The binder covered a surface of a bacterial DUF5679 domain-containing protein made up of a short helix, exposed strands and their adjoining loops, where nonpolar side chains lay among a few charged ones. The binder itself was a minibinder of 94 residues. All structures and outcomes described here were computed, and none was measured in an experiment.

Target sequence: MPSEKAKENKALTATCVACDKAVSTETAVSLTGIEDGRRKPFVVCIPCANKGWRPPGFAGVYTVRPA

Starting binder sequence: SLGATARVSEADDYVVITVDARVVIRGRPVDAEMKFVFNKKTGRFTAYIGSEAPPSANRELARIAIEIAERQPAVRKAMKKYGAPDEIEVANAQ

The two are predicted to dock like this:
């Protein structure tokens, strides 16, 4: 199926809500936050997430000790 | 874990290891995409986990994801190069 290979090679992009830059979905994450009292996904690039940016109401952080 | 695959992407300040895994949660198979990010500047290791599992399973999924990650050669290589953290921050990406 030639169209499946072309579909798989197609780059997907998202816009980081923190810095407004276009990024590949390989370097972006979807973090759940709250807007107007409703849970919604926020797409954020990994550099912004790494600097500690989180959407409003984000509560999904756990700390785990490695074995 | 059954069928875990890993791929690595490196940028100036961080390394991202993307692991797609099929894990069993409460007797049900669940597909999970995990991005393990090593921050080269701070030494922090953060796991971003996306799955279709319900939010009540998130803590169990997080522990399974760390166990899978510690067995990946790419994750072990990154820990040797950038340091093994005392704690890993797990951020549920849902």
């Amino acid at each position: 199926m030639p169209s499946e290979k072309a579909k798989e090679n197609k780059a997907l992009t998202a816009t980081c809500v923190a810095c407004d830059k276009a990024v590949s979905t390989e370097t972006a994450v979807s973090l759940t936050g709250i807007e107007d009292g409703r849970r919604k996904p926020f797409v954020v690039c990994i550099p912004c997430a790494n600097k500690g940016w989180r959407p409003p109401g984000f509560a999904g952080v756990y700390t785990v000790r490695p074995a | 874990s059954l069928g875990a695959t890993a791929r690595v992407s490196e940028a100036d300040d961080y390394v991202v290891i993307t692991v797609d895994a099929r894990v069993v949660i409460r007797g049900r198979p669940v597909d999970a995409e995990m991005k393990f990010v090593f921050n080269k500047k701070t030494g922090r290791f953060t796991a971003y986990i996306g799955s279709e599992a319900p939010p009540s399973a998130n803590r169990e999924l997080a522990r399974i994801a760390i166990e899978i990650a510690e067995r990946q050669p790419a994750v072990r290589k990154a820990m040797k190069k950038y340091g093994a953290p005392d704690e890993i921050e797990v951020a549920n990406a849902q």

In the starting design, binder Tyr14, Val16 and Val37 gathered around Ile46 of the target helix, and binder Tyr48 rested on target Val29, Leu31 and Ala49. The binder's fifth strand ran along the target from Phe58 to Thr63. Salt bridges joined binder Arg7 to target Glu26 and binder Glu89 to target Arg54. Each trial was made from, and compared with, the best design at that point, called the parent.

In trial 1, K35V was predicted to impair binding. Lys35, on the binder's third strand, had hydrogen-bonded to the backbone of target Thr25 and Ala28 and lain against Val29. The variant could not be placed reliably on the target. Valine has neither the reach nor the amino group for those hydrogen bonds, which probably accounted for the loss.

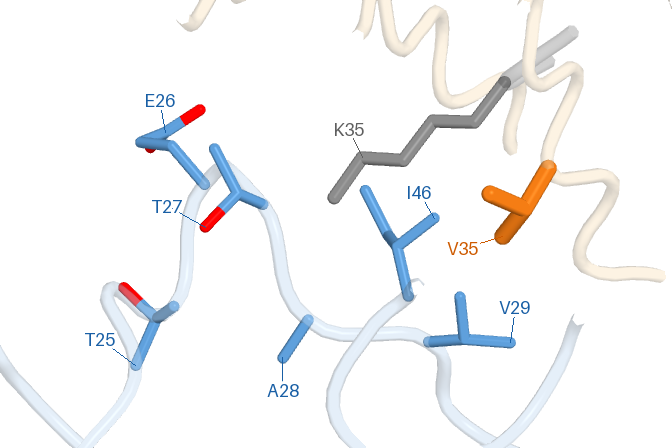
The K35V change, with the old side chain in gray, the new one in orange, and target residues including Thr25, Ala28 and Val29 in blue. Each close-up shows one of several predicted models, with close polar atoms joined by dashes; a bond that most other predictions lack is treated as absent in the text.

Trial 2 combined Y14Q and R59I, and the modelled interaction got weaker. Tyr14, on the binder's second strand, had covered target Ile46 and Pro47, while Arg59, on its first helix, had leaned on target Tyr62. No dependable binding arrangement emerged. Glutamine may be a poor substitute for an aromatic ring over a nonpolar patch, but either change could have been responsible.

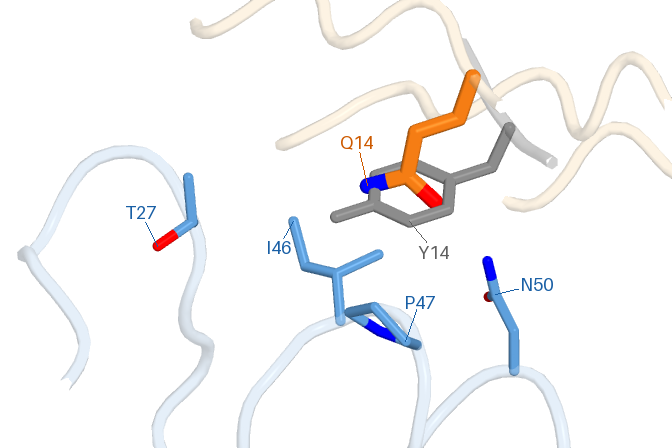
The Y14Q change beside target Ile46, Pro47 and Asn50.

A84P, in trial 3, was predicted to improve binding greatly. Neither alanine nor proline at this binder loop position kept a steady contact with the target. The binder shifted, however: its Asn39 met target Asn50, its Val90 gained a backbone hydrogen bond to target Thr32, and its Ala91 settled against target Ser30. Proline restricts the backbone and may have steadied the loop leading into the fifth strand. This variant became the parent.

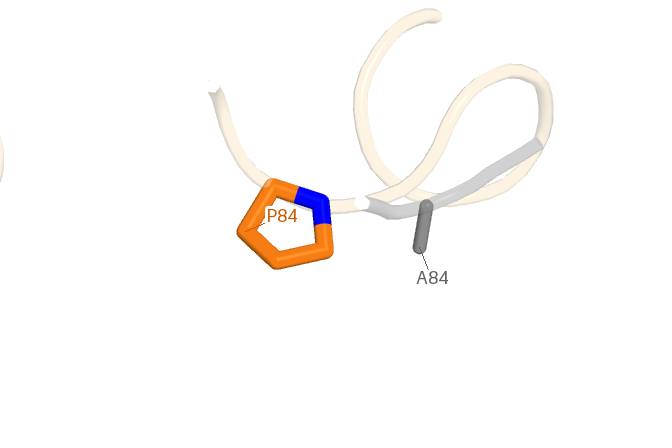
The A84P change, with the old binder laid onto the new pose and no target residue near enough to draw.

With V90S in trial 4, the modelled interaction became much weaker. Val90, on the binder's fifth strand, had used its backbone to hydrogen-bond with target Thr32 and Gly60, and the variant had no reliable placement. Serine offers the same backbone groups, so the cause may have been the loss of valine's nonpolar bulk and strong preference for strands.

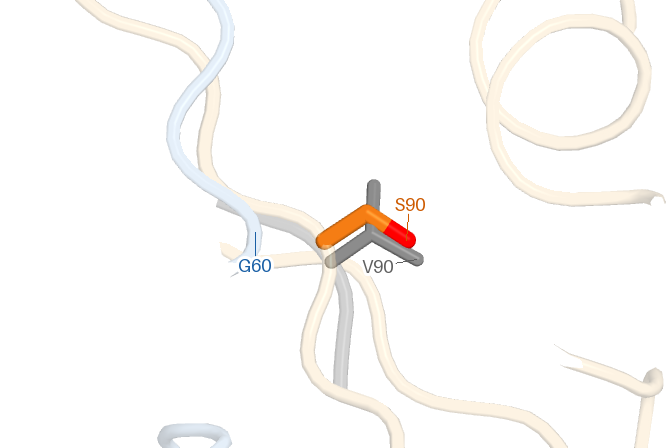
The V90S variant laid onto the parent's pose, near target Gly60.

Trial 5 introduced A91L, which was predicted to impair binding severely. Binder Ala91, next along the same strand, had fitted against target Ser30 and Leu31. With leucine, the model gave no convincing complex. A methyl group lets two chains approach closely, and the larger side chain plausibly disturbed that fit.

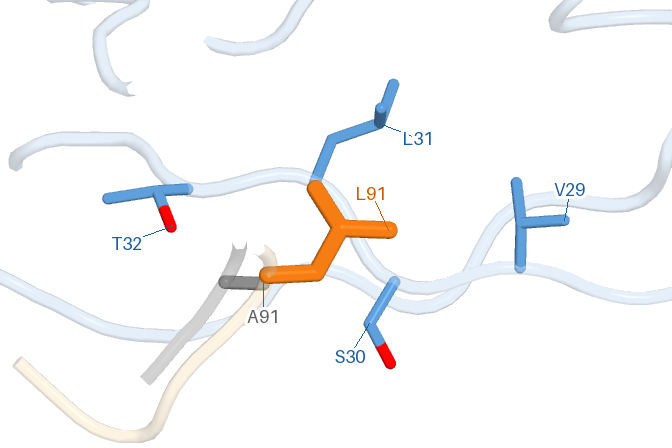
The A91L variant laid onto the parent's pose, with target Val29, Ser30, Leu31 and Thr32.

In trial 6, Y48G made the modelled interaction much weaker. Tyr48 had projected from the binder's fourth strand onto target Val29 and Leu31, and without it the binder's position was uncertain. Glycine leaves nothing to cover these nonpolar residues and also tends to destabilize strands, so both packing and the binder's own sheet may have suffered.

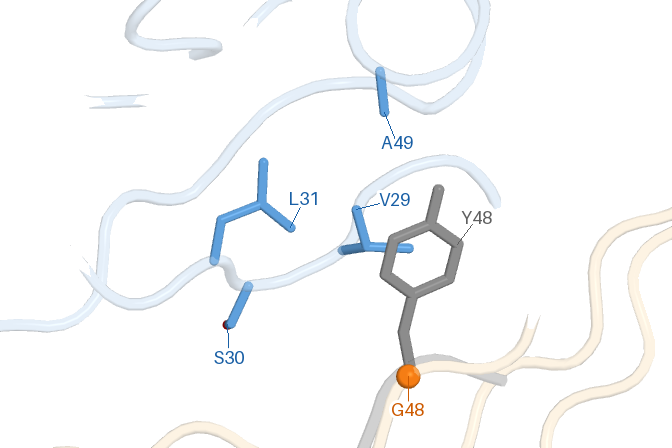
The Y48G variant laid onto the parent's pose, facing target Val29, Leu31 and Ala49.

E89I and N92G, paired in trial 7, were predicted to impair binding. On the binder's fifth strand, Glu89 had formed a salt bridge with target Arg54 and lain against Phe58 and Val61, whereas isoleucine only grazed them. Binder Asn92 had brushed target Thr32 and Pro41, and glycine made a backbone hydrogen bond to Thr32. The binder also moved, its Tyr48 leaving target Leu31 for Ala49 and Asn50 and its Asn39 losing Asn50. That displacement may have mattered, but it could not be assigned to either change.

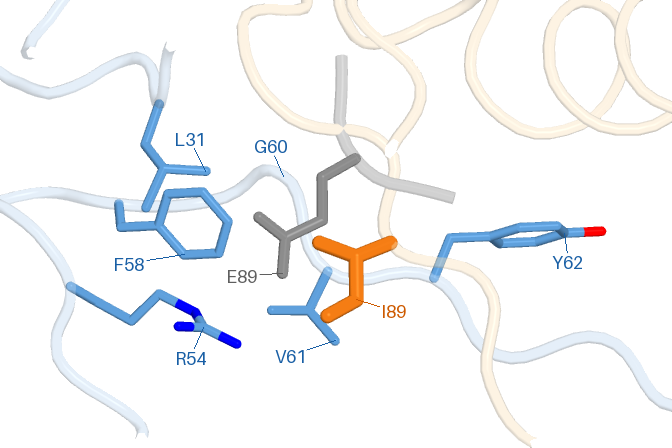
The E89I change among target Arg54, Phe58, Val61 and Tyr62.

The modelled interaction got weaker with R26K in trial 8. Neither side chain at this binder loop position held a steady contact with the target. Elsewhere, binder Ile88 lost its backbone pairing with target Tyr62 and its packing against Val64, and binder Val90 lost its bond to target Thr32, although binder Tyr48 reached target Ala49. The contacts did not explain how such a conservative change loosened the fifth strand.

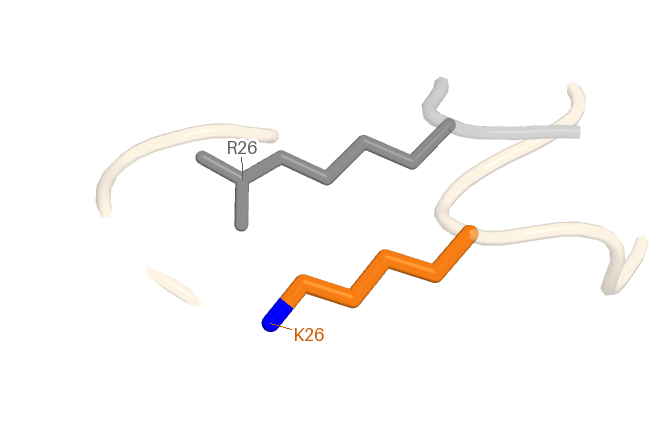
The R26K change, with the old binder laid onto the new pose and no target residue within drawing range.

Trial 9 joined G50S with E89A and was predicted to improve binding. On the binder's fourth strand, Ser50 lightly touched target Ser30, where glycine had made no steady contact. Binder Ala89 gave up the salt bridge to target Arg54 and only skimmed Leu31, Phe58, Gly60 and Val61, while binder Val90 lost its bond to target Thr32. Serine may have firmed up the strand, or alanine may have suited the largely nonpolar surroundings better than a charge. The effects were not separated, and both changes passed into the new parent.

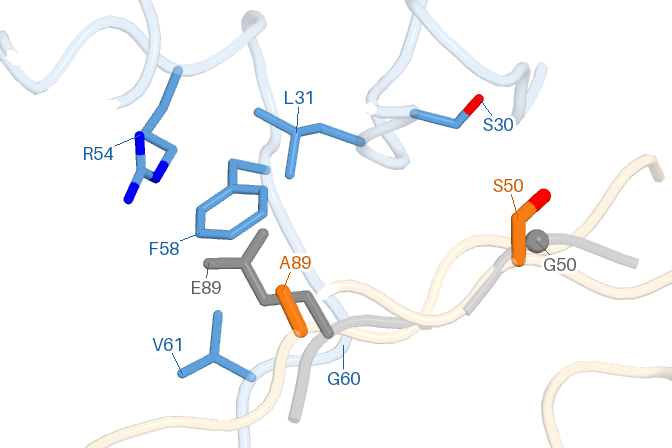
The E89A and G50S changes, with target Ser30, Leu31, Arg54, Phe58 and Val61.

In trial 10, N39D with P55A left the modelled interaction much weaker. Position 39, on the binder's third strand, still lay against target Asn50 but now carried a negative charge. In the binder's first helix, Pro55 had rested on target Arg39, which alanine scarcely reached. Binder Ala91 also lost target Ser30. New contacts, including a salt bridge from binder Glu87 to target Arg54, evidently did not compensate, and this trial alone could not apportion the loss.

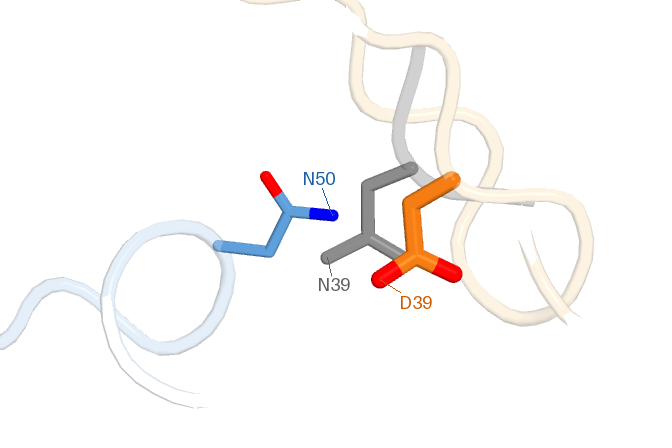
The N39D change next to target Asn50.

Y48F, in trial 11, was predicted to impair binding greatly. Binder Tyr48 had covered target Val29 and Leu31, and although phenylalanine kept the ring, the variant found no trustworthy placement. The result pointed to a role for the hydroxyl, but the parent's contacts with the target included no hydrogen bond from that group to explain it.

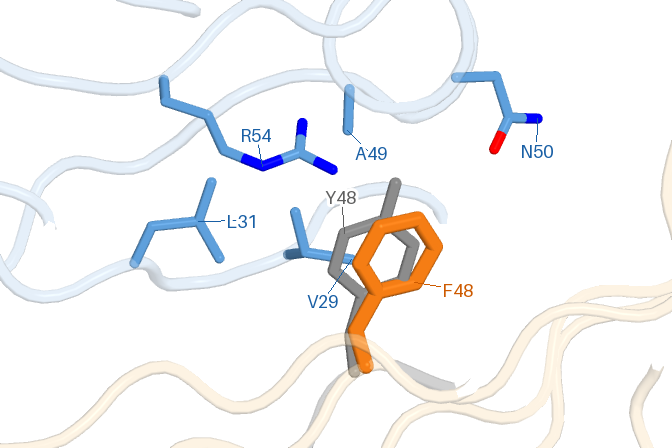
The Y48F change amid target Val29, Leu31, Ala49, Asn50 and Arg54.

Trial 12 brought together S50Y and A91Y, and the modelled interaction got much weaker. Binder Tyr50 lost serine's light touch on target Ser30. Binder Tyr91 kept alanine's contacts with target Ser30 and Leu31 and added Thr32, while binder Lys35 stopped packing against target Ala28. The outcome agreed with A91L in suggesting that bulk was unwelcome at position 91, although S50Y may have contributed.

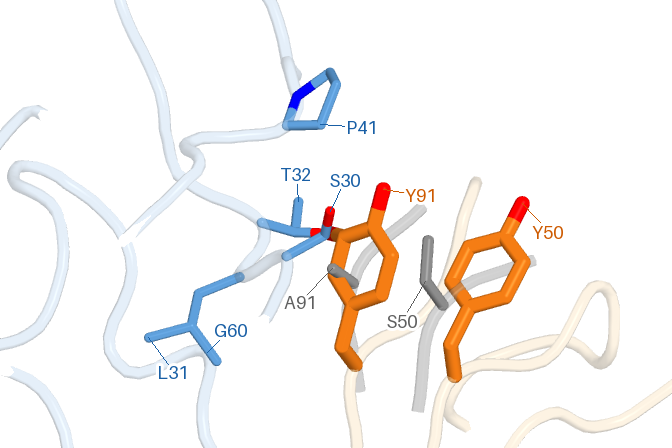
The A91Y and S50Y changes, with target residues including Ser30, Leu31 and Thr32.

In trial 13, V90D was predicted to impair binding. Binder Asp90 retained valine's backbone pairing with target Gly60 and its packing against Tyr62, and added a hydrogen bond to that tyrosine and packing against Gly60. Target Tyr62 gained contact with binder Ile88 but lost binder Asn58. The cost of partly burying a charge, or aspartate's poor fit to strands, may have outweighed the gains. As with serine, a polar residue fared worse here than valine.

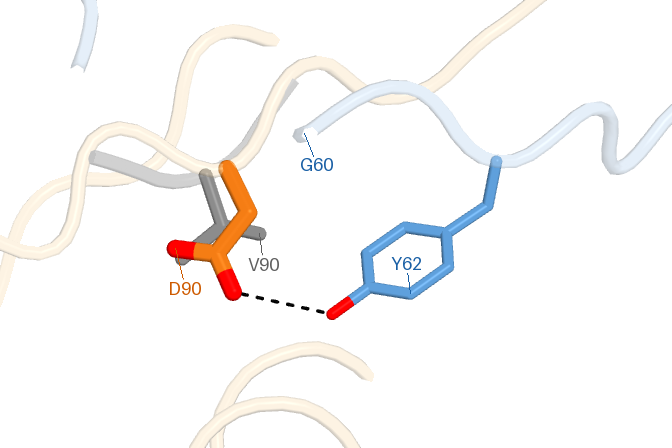
The V90D change alongside target Gly60 and Tyr62.

The modelled interaction became far weaker with Y48M in trial 14. In place of binder Tyr48 on target Val29 and Leu31, methionine yielded no well-defined complex. Taken with the glycine and phenylalanine variants, this suggested that nonpolar bulk was insufficient and that the site favored tyrosine's combination of a rigid ring and a polar tip.

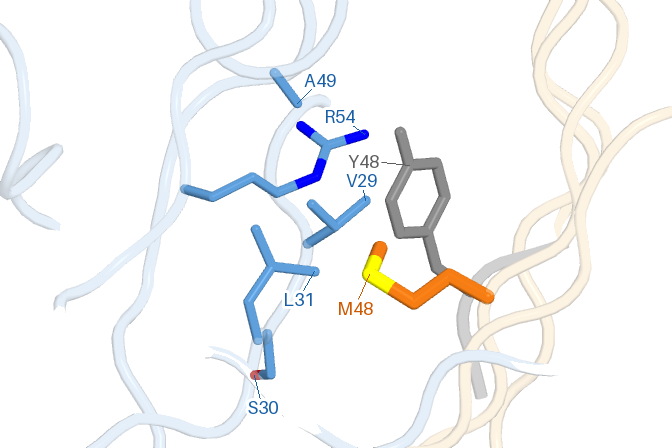
The Y48M variant laid onto the parent's pose, near target Val29, Leu31 and Ala49.

Trial 15 made the change P84I, which was predicted to impair binding severely. Binder Pro84 had no lasting contact with the target, yet its replacement left the binder without a reliable position. Proline had now outperformed both a smaller and a larger nonpolar residue, supporting the inference that it acted through the shape of the loop.

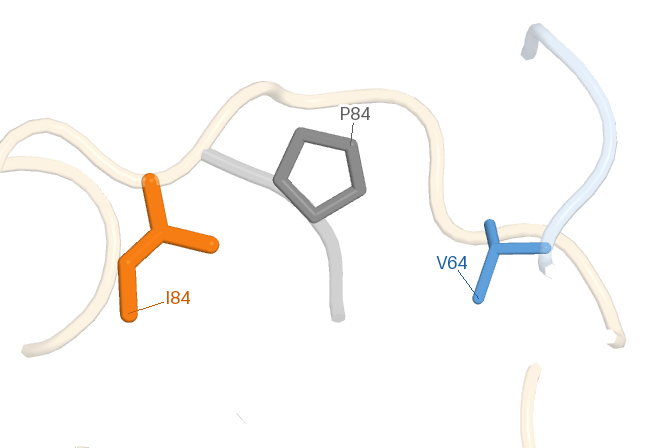
The P84I variant laid onto the parent's pose, with target Val64.

N39D alone, in trial 16, made the modelled interaction much weaker. Like asparagine, binder Asp39 lay against target Asn50. As in trial 10, binder Tyr48, Glu87 and Ala89 gained contacts with target Ala49, Arg54 and Phe58, respectively. N39D was therefore sufficient for a large loss without P55A. No lost contact accounted for it, but a carboxylate is probably costlier to shield from water here than a neutral amide.

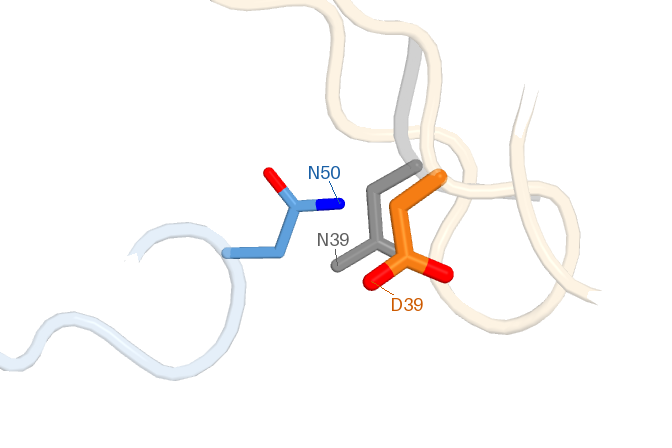
The N39D change facing target Asn50.

In trial 17, A32V with I88L was predicted to impair binding greatly. Position 32, on the binder's third strand, had no steady target contact before or after. On the fifth strand, Leu88 kept isoleucine's backbone pairing with target Tyr62 and its contact with Val64, and added packing against Tyr62. Binder Tyr48 and Glu87 also gained contacts, so the interface offered no clear explanation. Crowding within the binder by valine and leucine's lower preference for strands were both possible.

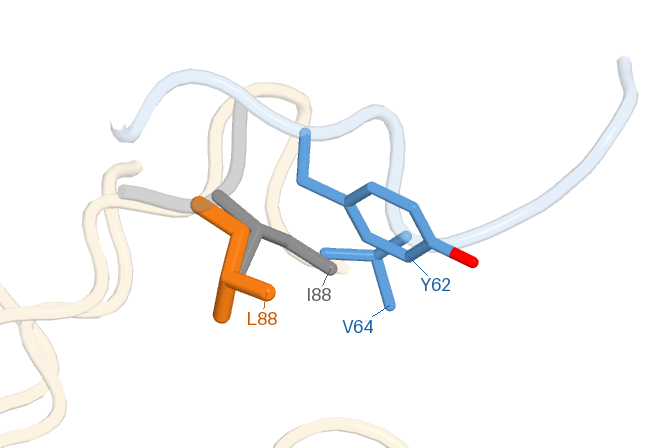
The I88L change beside target Tyr62 and Val64.

With Y14F in trial 18, the modelled interaction got far weaker. Binder Phe14 still covered target Ile46 and Pro47 and also reached Asn50. Binder Asn39 switched from packing against that asparagine to hydrogen-bonding with it, binder Tyr48 left target Leu31 for Ala49, and binder Lys35 lost target Glu26. Removing the hydroxyl may have rearranged the contacts around the target helix at the expense of those on the neighboring strand.

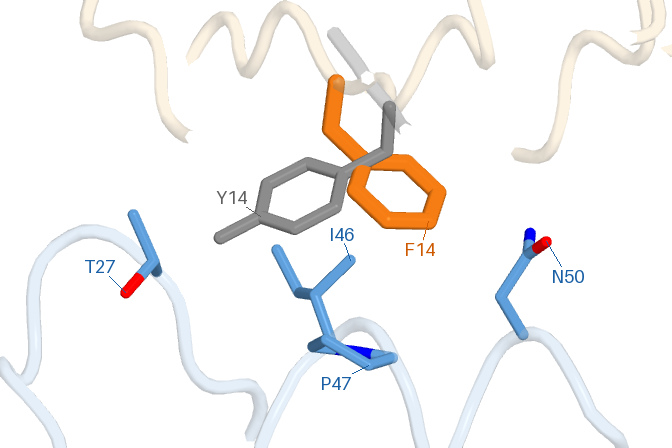
The Y14F change, with target Thr27, Ile46, Pro47 and Asn50.

A47I, in trial 19, was predicted to improve binding. Neither residue at this position on the binder's fourth strand made steady contact with the target. Binder Glu87 gained a salt bridge to target Arg54, while binder Lys35 lost its packing against target Glu26, Ala28 and Val29 but kept its hydrogen bonds. The same bridge had appeared in poorer variants, so it was unlikely to be the whole cause. Isoleucine may instead have supported the strand bearing Tyr48 from within the binder. The change was kept.

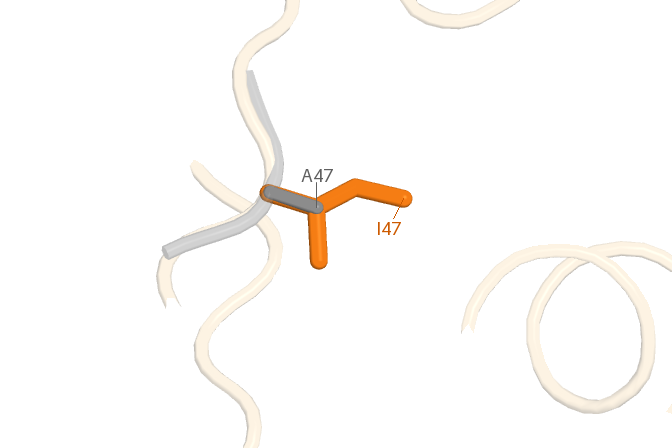
The A47I change, with no target residue close enough to be shown.

The design from trial 19 was the best overall. It carried A47I, G50S, A84P and E89A, had a confidently modelled interface, and was predicted to bind far better than the starting design.

Final binder sequence: SLGATARVSEADDYVVITVDARVVIRGRPVDAEMKFVFNKKTGRFTIYISSEAPPSANRELARIAIEIAERQPAVRKAMKKYGPPDEIAVANAQ

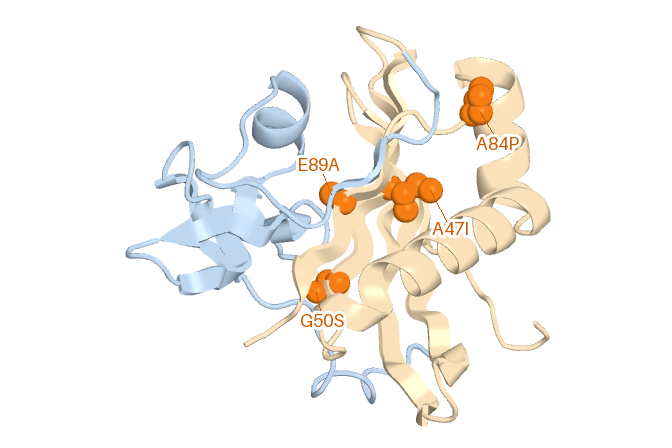
The whole final complex, with the target in pale blue, the binder in pale orange, and the side chains that differ from the start as orange spheres.

Taken together, the predictions favored a binder that paired a strand with the target and covered the nonpolar patches beside it. The backbones of binder Asp86, Ile88 and Val90 bonded to target Val64, Tyr62 and Gly60, respectively. Along this binder strand, the preferred side chains were a branched, nonpolar valine at 90 and a small alanine at 91, against target Ser30 and Leu31. Isoleucine at 88 and alanine at 89, like serine at 50, were supported only by paired changes. Across the binder's sheet, the predictions favored Tyr48 on target Val29 and Leu31, Tyr14 on target Ile46 and Pro47, a neutral Asn39 against target Asn50, and a long hydrogen-bond donor, Lys35, reaching the backbone of target Thr25 and Ala28. Away from the contacts, they favored binder Pro84 and Ile47, probably as structural support.

The binder changes that the predictions argued against were replacing either interface tyrosine, even with phenylalanine, shortening Lys35 to valine, removing Pro84, and placing a negative charge at 39, a polar residue at 90 or a bulky one at 91. Added contacts alone were a poor guide, since several variants gained them while the modelled interaction got weaker.